Side-chain substitutions in a minibinder against TsaE

The binder covered a stretch of TsaE, the tRNA threonylcarbamoyladenosine biosynthesis protein from Mycoplasmatota, where a strand with exposed backbone ran beside a helix bearing aromatic side chains. Loops rich in polar and charged residues bordered this surface.

Target sequence: MRKLFTINKKEELSIIAKYLLSFENIEAILLNGEMGSGKTTLTTYLAKEMGIQQTIISPTFNGMLIYPNLVHIDAYKLRGDLEAFEDYFEDSIVVIEWPEKINHSFKHYINVNIVMKDNNRIFEIEVI

Starting binder, 64 residues: QTFDEVFAENADDLVAEFPNFTRDQLHEQFSNFFQLFRRKHGSDDLHAAIRAFRDALRGVKARQ

The predicted pose of the binder on its target:
């Protein structure tokens, strides 16, 4: 299943967040996009829709940040394998920025590709 | 022992091993991880939980 969203206001990310959370049995959301494309900002809106009260920050420096029911990973500078603790994340959604940098074995996940074009951001969403 | 006491006993070692985190970040991260640990194992064993937390952080960091 594949769907496109075109937005030009940050607040419209709530619509995309609600769409992503409408799917059942999703283990992970893989965020593909250039630096500054809105990967962490989308994760902030996801967390809001999930009722997470803790402040979401960029995981770029830390590599991985754990929140209630959400694990946020920036694999840009990480080397690693999630296999050792994937069982801990069974009831969590794992959000991965730069997913090509890390190995995973998720069976049901969403690919999000973010392209910046003119003053718009285009989100291509593919559900696996 | 309480959650804060177990964390305090391990905090210096955690900060030294994971310098990309502040002590306050590690405290919050362990608190969040402990909820996952309890769900998976059905256990409140804080010493086992903090060992698992260290192993989880090492697993992400230890690859080339």
């Amino acid at each position: 299943m594949r769907k496109l969203f075109t937005i030009n206001k940050k607040e419209e990310l709530s619509i995309i967040a609600k769409y992503l959370l409408s799917f059942e049995n999703i283990e992970a959301i893989l965020l593909n996009g250039e630096m500054g494309s809105g990967k962490t900002t989308l994760t902030t809106y996801l967390a809001k829709e999930m009722g997470i009260q803790q402040t979401i920050i960029s995981p770029t420096f830390n590599g991985m940040l754990i929140y209630p029911n959400l694990v946020h990973i920036d694999a840009y500078k990480l080397r690693g394998d999630l296999e050792a603790f994937e069982d801990y994340f069974e009831d969590s959604i794992v959000v991965i920025e730069w997913p090509e940098k890390i190995n995973h074995s998720f069976k049901h996940y969403i690919n999000v590709n973010i392209v910046m074009k003119d003053n718009n951001r285009i989100f291509e969403i593919e559900v696996i | 022992q309480t959650f804060d006491e177990v964390f305090a006993e391990n905090a210096d070692d955690l900060v030294a091993e994971f310098p990309n985190f502040t002590r306050d970040q590690l405290h919050e991260q362990f608190s969040n991880f402990f909820q996952l640990f309890r769900r998976k194992h059905g256990s409140d064993d804080l010493h086992a939980a903090i060992r698992a937390f260290r192993d989880a952080l090492r697993g992400v960091k230890a690859r080339q």

All structures and binding outcomes here were predictions from modeled interfaces, with nothing measured.

At the start, the binder's second helix lay across target Leu65, Ile66 and Tyr88, its third helix faced target Met64 and Phe85, and a binder loop met target Phe61 and Asn62. Each variant was built on the best design up to that point, called the parent sequence, and its substitutions were carried forward only if it ranked higher.

Next to the parent sequence, the variant with N20L and R39H was predicted to bind worse. In the binder's loop, leucine kept contact with target Phe61 but lost asparagine's hydrogen bond to that residue's backbone. In the second helix, histidine replaced a salt bridge to target Asp91 with a hydrogen bond. Either change could have been responsible.

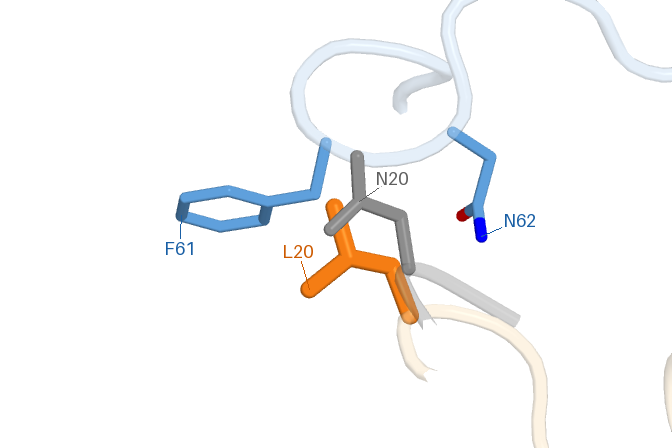
The N20L substitution beside target Phe61 and Asn62, with the old side chain gray, the new one orange and the target's residues blue. Each close-up shows one of several predicted models, with close polar atoms joined by dashes; only those that persist from model to model count as bonds in the text.

The K40V variant was set against the parent sequence, and its modeled binding was inferior. Lys40, in the binder's second helix, had touched target Asp87 and Tyr88 and formed a salt bridge with the aspartate. Valine touched both but had no charge to offer, which probably accounted for some of the decline. Nearby binder contacts with target Tyr88 and Phe89 also disappeared.

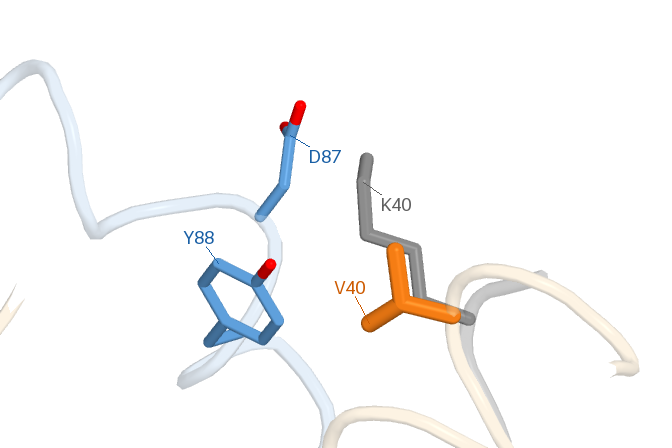
K40V beside target Asp87 and Tyr88.

Of the parent sequence and the variant with F21A and L36F, the better predicted binder was the parent, by far. Binder Phe21 had rested against target Asn62, and binder Leu36 against target Tyr88 and Phe89. The variant could not be placed reliably on the target, so its contacts offered no explanation. Removing a ring from the loop or crowding one into the second helix might each have been disruptive.

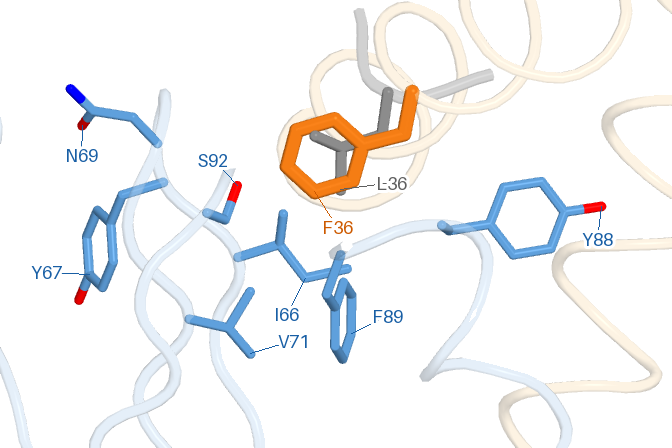
L36F among target residues including Ile66, Tyr88 and Phe89.

V60D, when placed in the parent sequence, shifted predicted binding sharply for the worse. Val60, in the binder's third helix, had nestled among target Met64, Leu78 and Phe85. Aspartate made no lasting contact, and the binder moved, losing hydrogen bonds to target Phe61 and Asn62. Burying a carboxylate means stripping away its water, a cost this nonpolar patch probably could not repay.

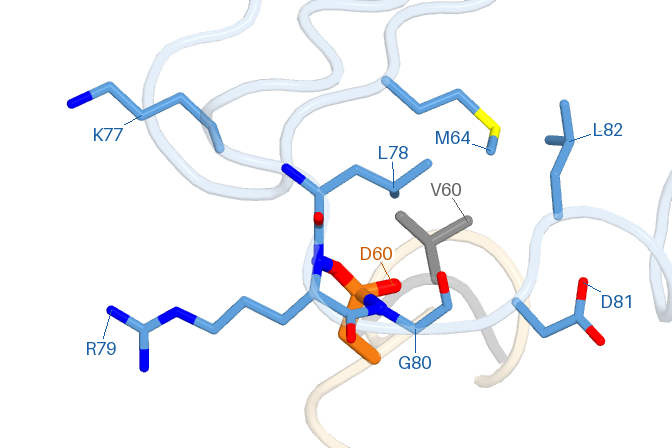
V60D near target Met64 and the loop from Lys77 to Leu82.

Compared with the parent sequence, the variant with H41Y and V60L was predicted to bind better. Binder Tyr41, in the second helix, leaned on target Tyr88 without the hydrogen bond histidine had made. Binder Leu60 met target Met64, Leu78 and Phe85, as valine had. Larger side chains may have filled the interface more fully, though neither substitution could be credited separately. Both were carried forward.

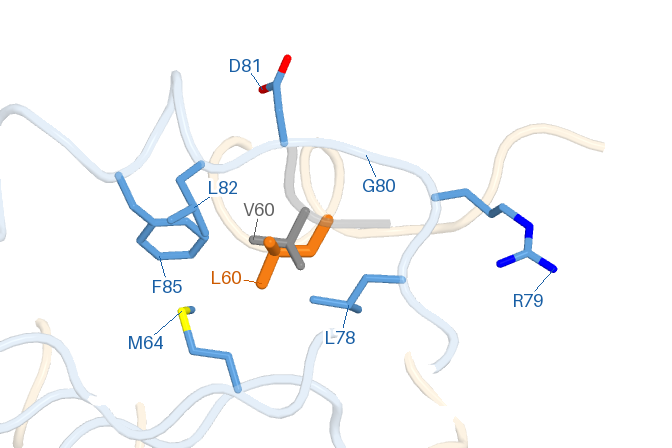
V60L among target residues including Met64, Leu78 and Phe85.

When the variant with L57Y and K61R was set against the new parent sequence, its computed binding was about the same. In the third helix, binder Leu57 had only grazed target Phe85, whereas tyrosine lay against target Met64 and hydrogen-bonded to its backbone. Binder position 61 stayed at the fringe, near target Arg79. Hydrogen bonds to target Asn62 were lost elsewhere, perhaps canceling the gain, and neither substitution was kept.

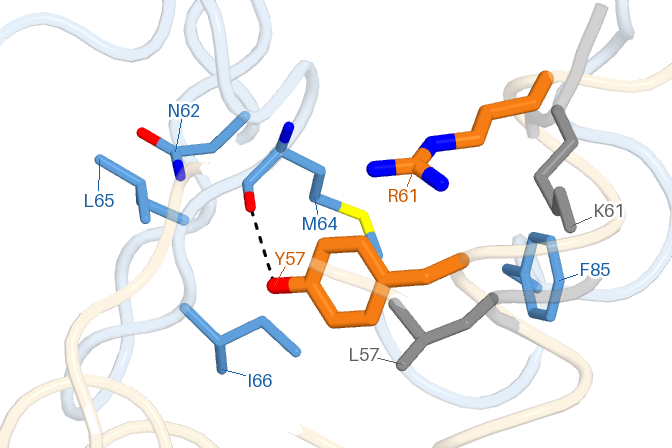
L57Y and K61R with target residues including Asn62, Met64 and Phe85.

Between the parent sequence and the variant with G59A and A62E, neither was clearly the better predicted binder. Both third-helix positions had only brushed the target loop around Gly80. Alanine remained marginal, while glutamate gained a backbone-to-backbone hydrogen bond with target Gly80. Neither new side chain gripped the target, which may explain the tie.

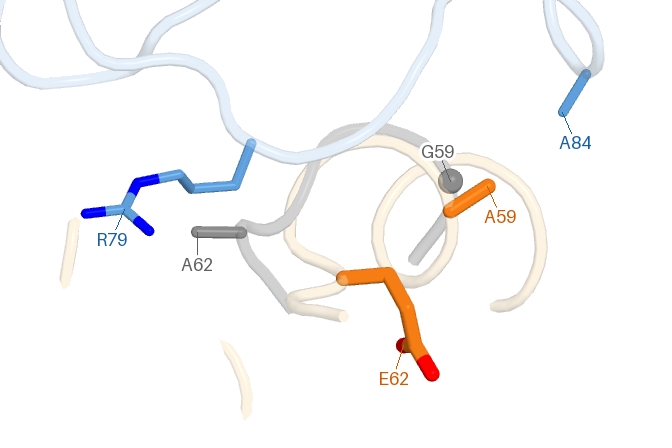
G59A and A62E near target Arg79 and Ala84.

Placing A56L in the parent sequence shifted predicted binding favorably. Alanine at this third-helix position had reached only target Phe85, but leucine reached target Met64 and Phe89 as well. Although a few neighboring contacts were lost, the longer nonpolar side chain probably filled space that a methyl group had left open. A56L joined the parent sequence.

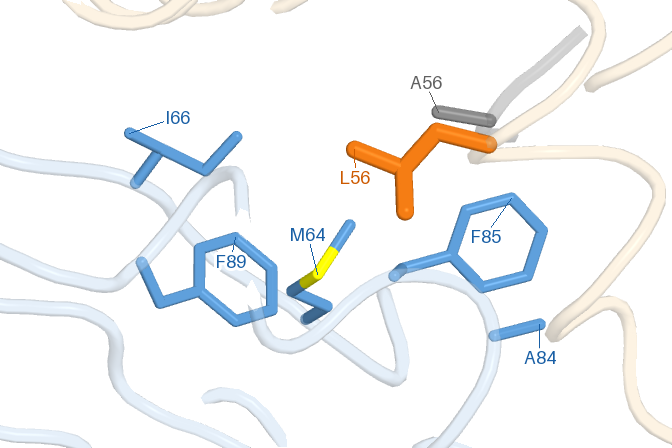
A56L among target residues including Met64, Phe85 and Phe89.

Next to that parent sequence, the variant with F21N and F37H was expected to bind far worse. Binder Asn21 hydrogen-bonded to target Asn62, where the ring had simply rested. Binder His37 engaged target Tyr88 and its backbone, where phenylalanine had hardly reached. Yet the binder shifted, and its Asn20 lost hold of target Asn62. One or both phenylalanines may have supported the binder's own shape in a way new hydrogen bonds could not replace.

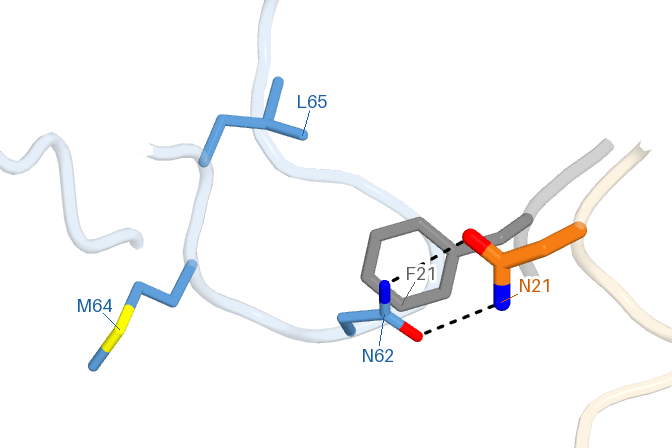
F21N beside target Asn62, Met64 and Leu65.

The variant with Q29Y and L57W was weighed against the parent sequence, and its predicted binding was greatly inferior. Gln29, in the binder's second helix, had lain against target Leu65 and Ile66 and hydrogen-bonded to the latter's backbone, while binder Leu57 had skimmed target Met64. No dependable bound arrangement emerged, so added bulk and a lost hydrogen bond remained only possible causes.

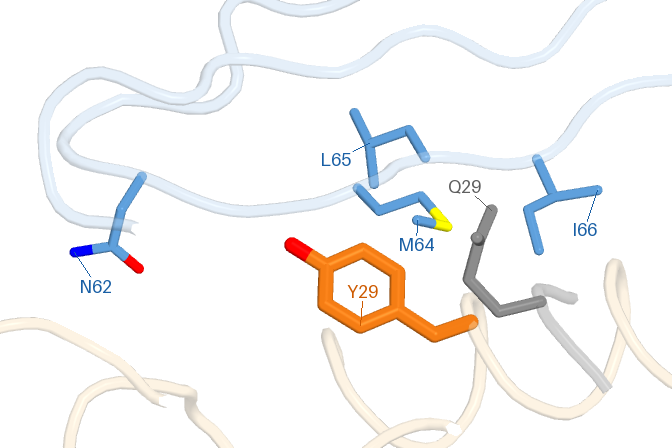
Q29Y near target Asn62, Met64, Leu65 and Ile66.

Of the parent sequence and the L60V variant, neither stood out in predicted binding. Binder Leu60 had touched target Met64, Leu82 and Phe85, and valine exchanged the Leu82 contact for one with target Leu78. With leucine now at binder position 56, either branched nonpolar residue seemed adequate here. The parent kept Leu60.

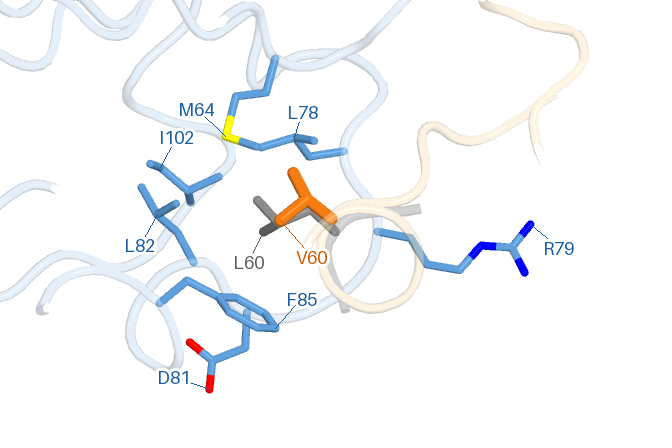
L60V among target residues including Met64, Leu78, Leu82 and Phe85.

Q29R and F33L, placed together in the parent sequence, greatly weakened predicted binding. Binder Gln29 and Phe33 had met target Ile66 from successive helical turns, with the ring also touching target Tyr88. The variant's position on the target was too uncertain for its contacts to be read, and the effects of the two substitutions could not be separated.

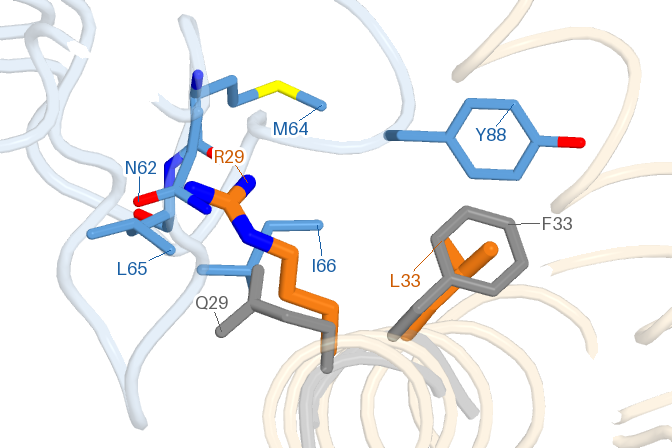
Q29R and F33L near target Leu65, Ile66 and Tyr88, with the variant laid onto the parent's pose.

Relative to the parent sequence, the Q29M variant was predicted to bind far worse. Methionine preserved the contacts with target Leu65 and Ile66 but lost the hydrogen bond to the Ile66 backbone. Hydrogen bonds to target Asn62 and Gln54 were also lost or rearranged. Because methionine is close to glutamine in size, this single substitution suggested that the amide itself mattered, as a partner for the strand's exposed backbone.

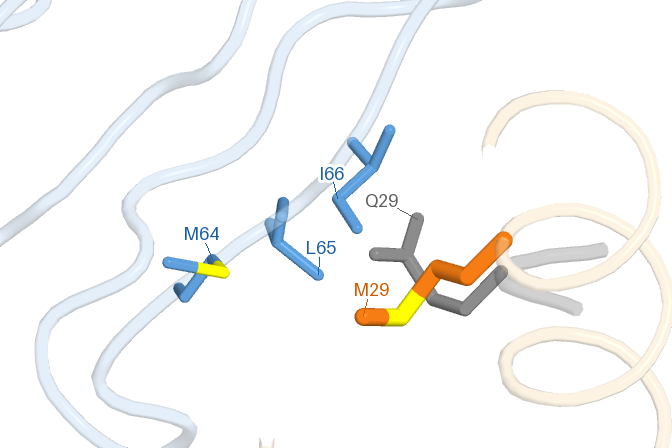
Q29M beside target Met64, Leu65 and Ile66.

The R63M variant was set against the parent sequence, and its modeled binding was superior. Arg63, at the end of the binder's third helix, had scarcely reached target Lys77. Methionine settled against target Gly80, Asp81, Leu82 and Phe85, and its backbone hydrogen-bonded to that of target Arg79. It probably helped by extending the nonpolar contact, and perhaps by removing a positive charge near two basic target residues. R63M was carried forward.

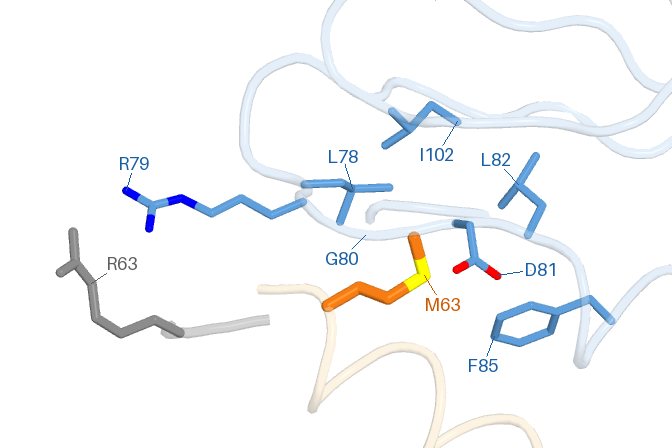
R63M near target Leu78 through Leu82 and Phe85, with the old binder laid onto the new pose.

Of the updated parent sequence and the F33D variant, the better predicted binder was the parent. Binder Phe33 had spanned target Ile66 and Tyr88, whereas aspartate only grazed the tyrosine. Binder Lys40 and Tyr41 lost their contacts with that ring too. A short, charged side chain seemed a poor cover for this largely nonpolar surface.

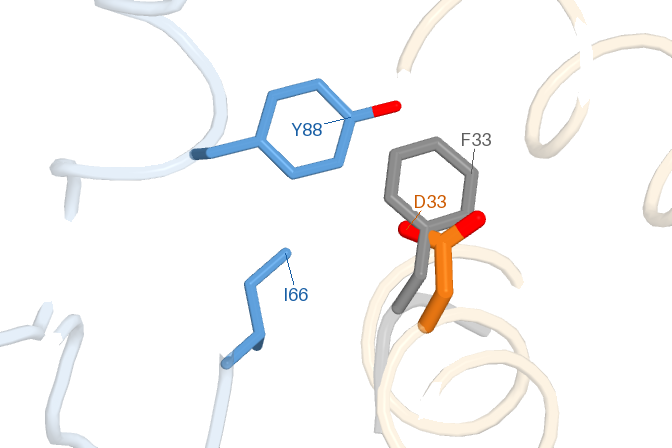
F33D beside target Ile66 and Tyr88.

Introducing Q25Y and L56K into the parent sequence lowered predicted binding steeply. In the second helix, binder Tyr25 traded glutamine's hydrogen bond to target Asn62 for contacts with target Ile57 and Leu65, and binder Asn20 lost its bonds to Asn62 as well. Binder Lys56 touched target Phe85 and Tyr88 as leucine had, but brought a charge among the rings. Either change could have done the damage.

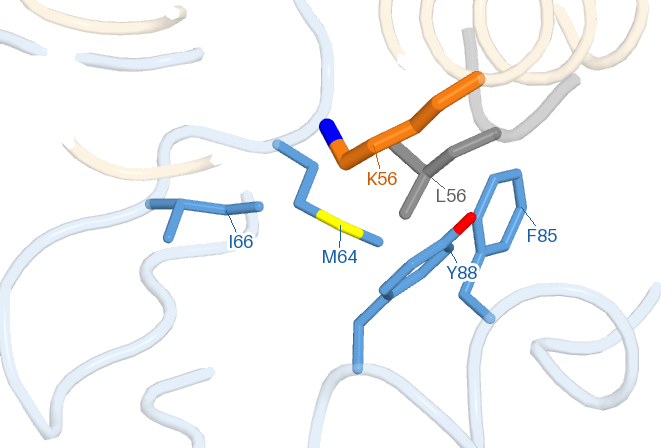
L56K among target Met64, Ile66, Phe85 and Tyr88.

Next to the parent sequence, which now held Met63, a repeat of L60V was predicted to bind about equally well. Valine kept leucine's contacts with target Gly63 and Met64 but gave up target Leu78 and Phe85. Binder Met63 picked up the Leu78 contact, possibly compensating. Leucine again stayed.

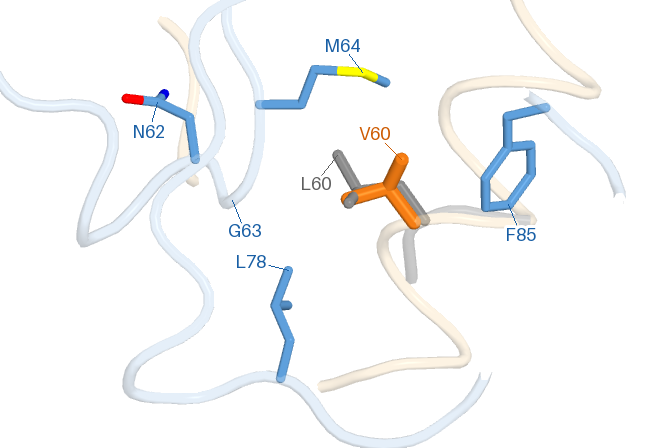
L60V with target residues including Gly63, Met64, Leu78 and Phe85.

The variant with F33I and Q64T was compared with the parent sequence, and their computed binding was practically indistinguishable. Binder Ile33 retained the ring's contacts with target Ile66 and Tyr88, suggesting that another bulky nonpolar residue could serve. At the binder's terminus, threonine lost glutamine's hydrogen bond to the backbone of target Asn62 and only brushed target Leu78. New bonds elsewhere, including a salt bridge from binder Lys40 to target Glu90, may have offset this. Neither substitution was kept.

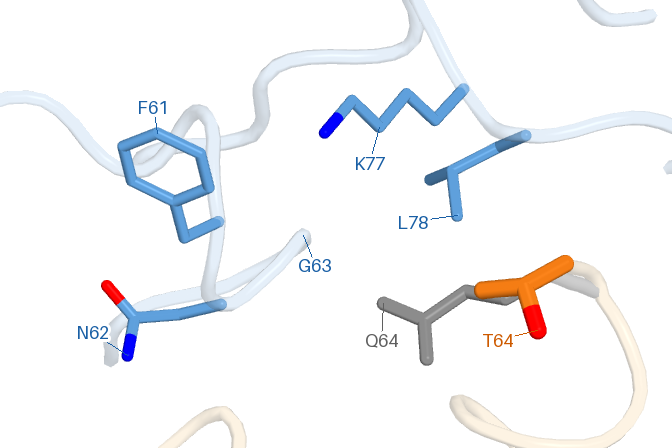
Q64T near target residues including Asn62, Lys77 and Leu78.

Between the parent sequence and the Q29W variant, the parent was much the better predicted binder. Tryptophan lay on target Met64 and Ile66 without glutamine's hydrogen bond to the strand, and binder Phe33 lost contact with target Ile66. As with methionine, nonpolar contact apparently could not stand in for the amide, and the large ring may also have crowded its neighbors.

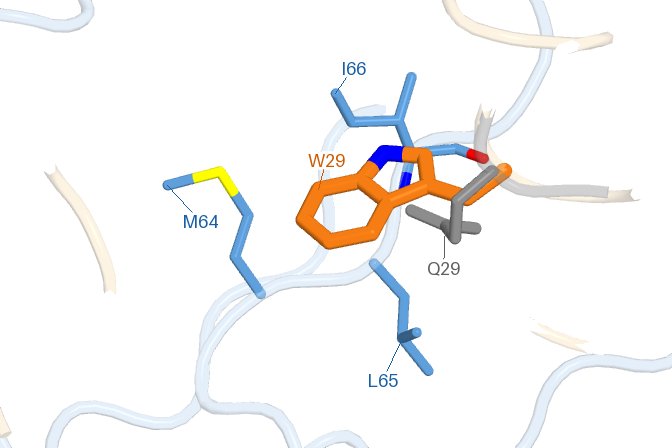
Q29W beside target Met64, Leu65 and Ile66.

The best design overall carried H41Y, A56L, V60L and R63M. Its interface was modeled with confidence, and it was predicted to bind far better than the starting binder.

Final sequence: QTFDEVFAENADDLVAEFPNFTRDQLHEQFSNFFQLFRRKYGSDDLHAAIRAFRDLLRGLKAMQ

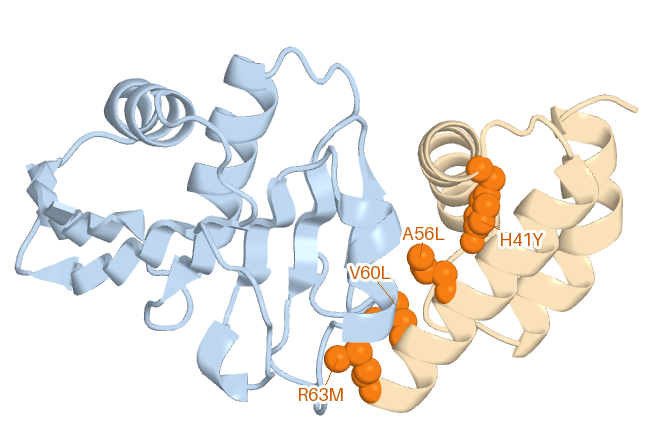
The whole final complex, with the target pale blue, the binder pale orange and the side chains introduced by H41Y, A56L, V60L and R63M as orange spheres.

The predictions favored a binder that satisfied the target strand's backbone and covered the nonpolar patch beside it. For the strand, this meant glutamine at binder position 29, hydrogen-bonded to target Ile66, since every variant that replaced it fared far worse. For the patch, it meant nonpolar binder residues: phenylalanine or perhaps isoleucine at 33 against target Ile66 and Tyr88, then leucine at 56, leucine or valine at 60 and methionine at 63 around target Phe85 and Met64.

At the rim, the predictions favored binder Lys40 opposite target Asp87. Support for binder Arg39 opposite target Asp91, binder Leu36 and Tyr41 on target Tyr88, and binder Asn20, Phe21 and Gln25 around target Asn62 was less direct, because these changed only alongside other substitutions. The changes to avoid were a charge at binder position 33 or 60, and possibly 56, loss of the positive charge at 40, and any trade of the amide at 29 for hydrophobic bulk.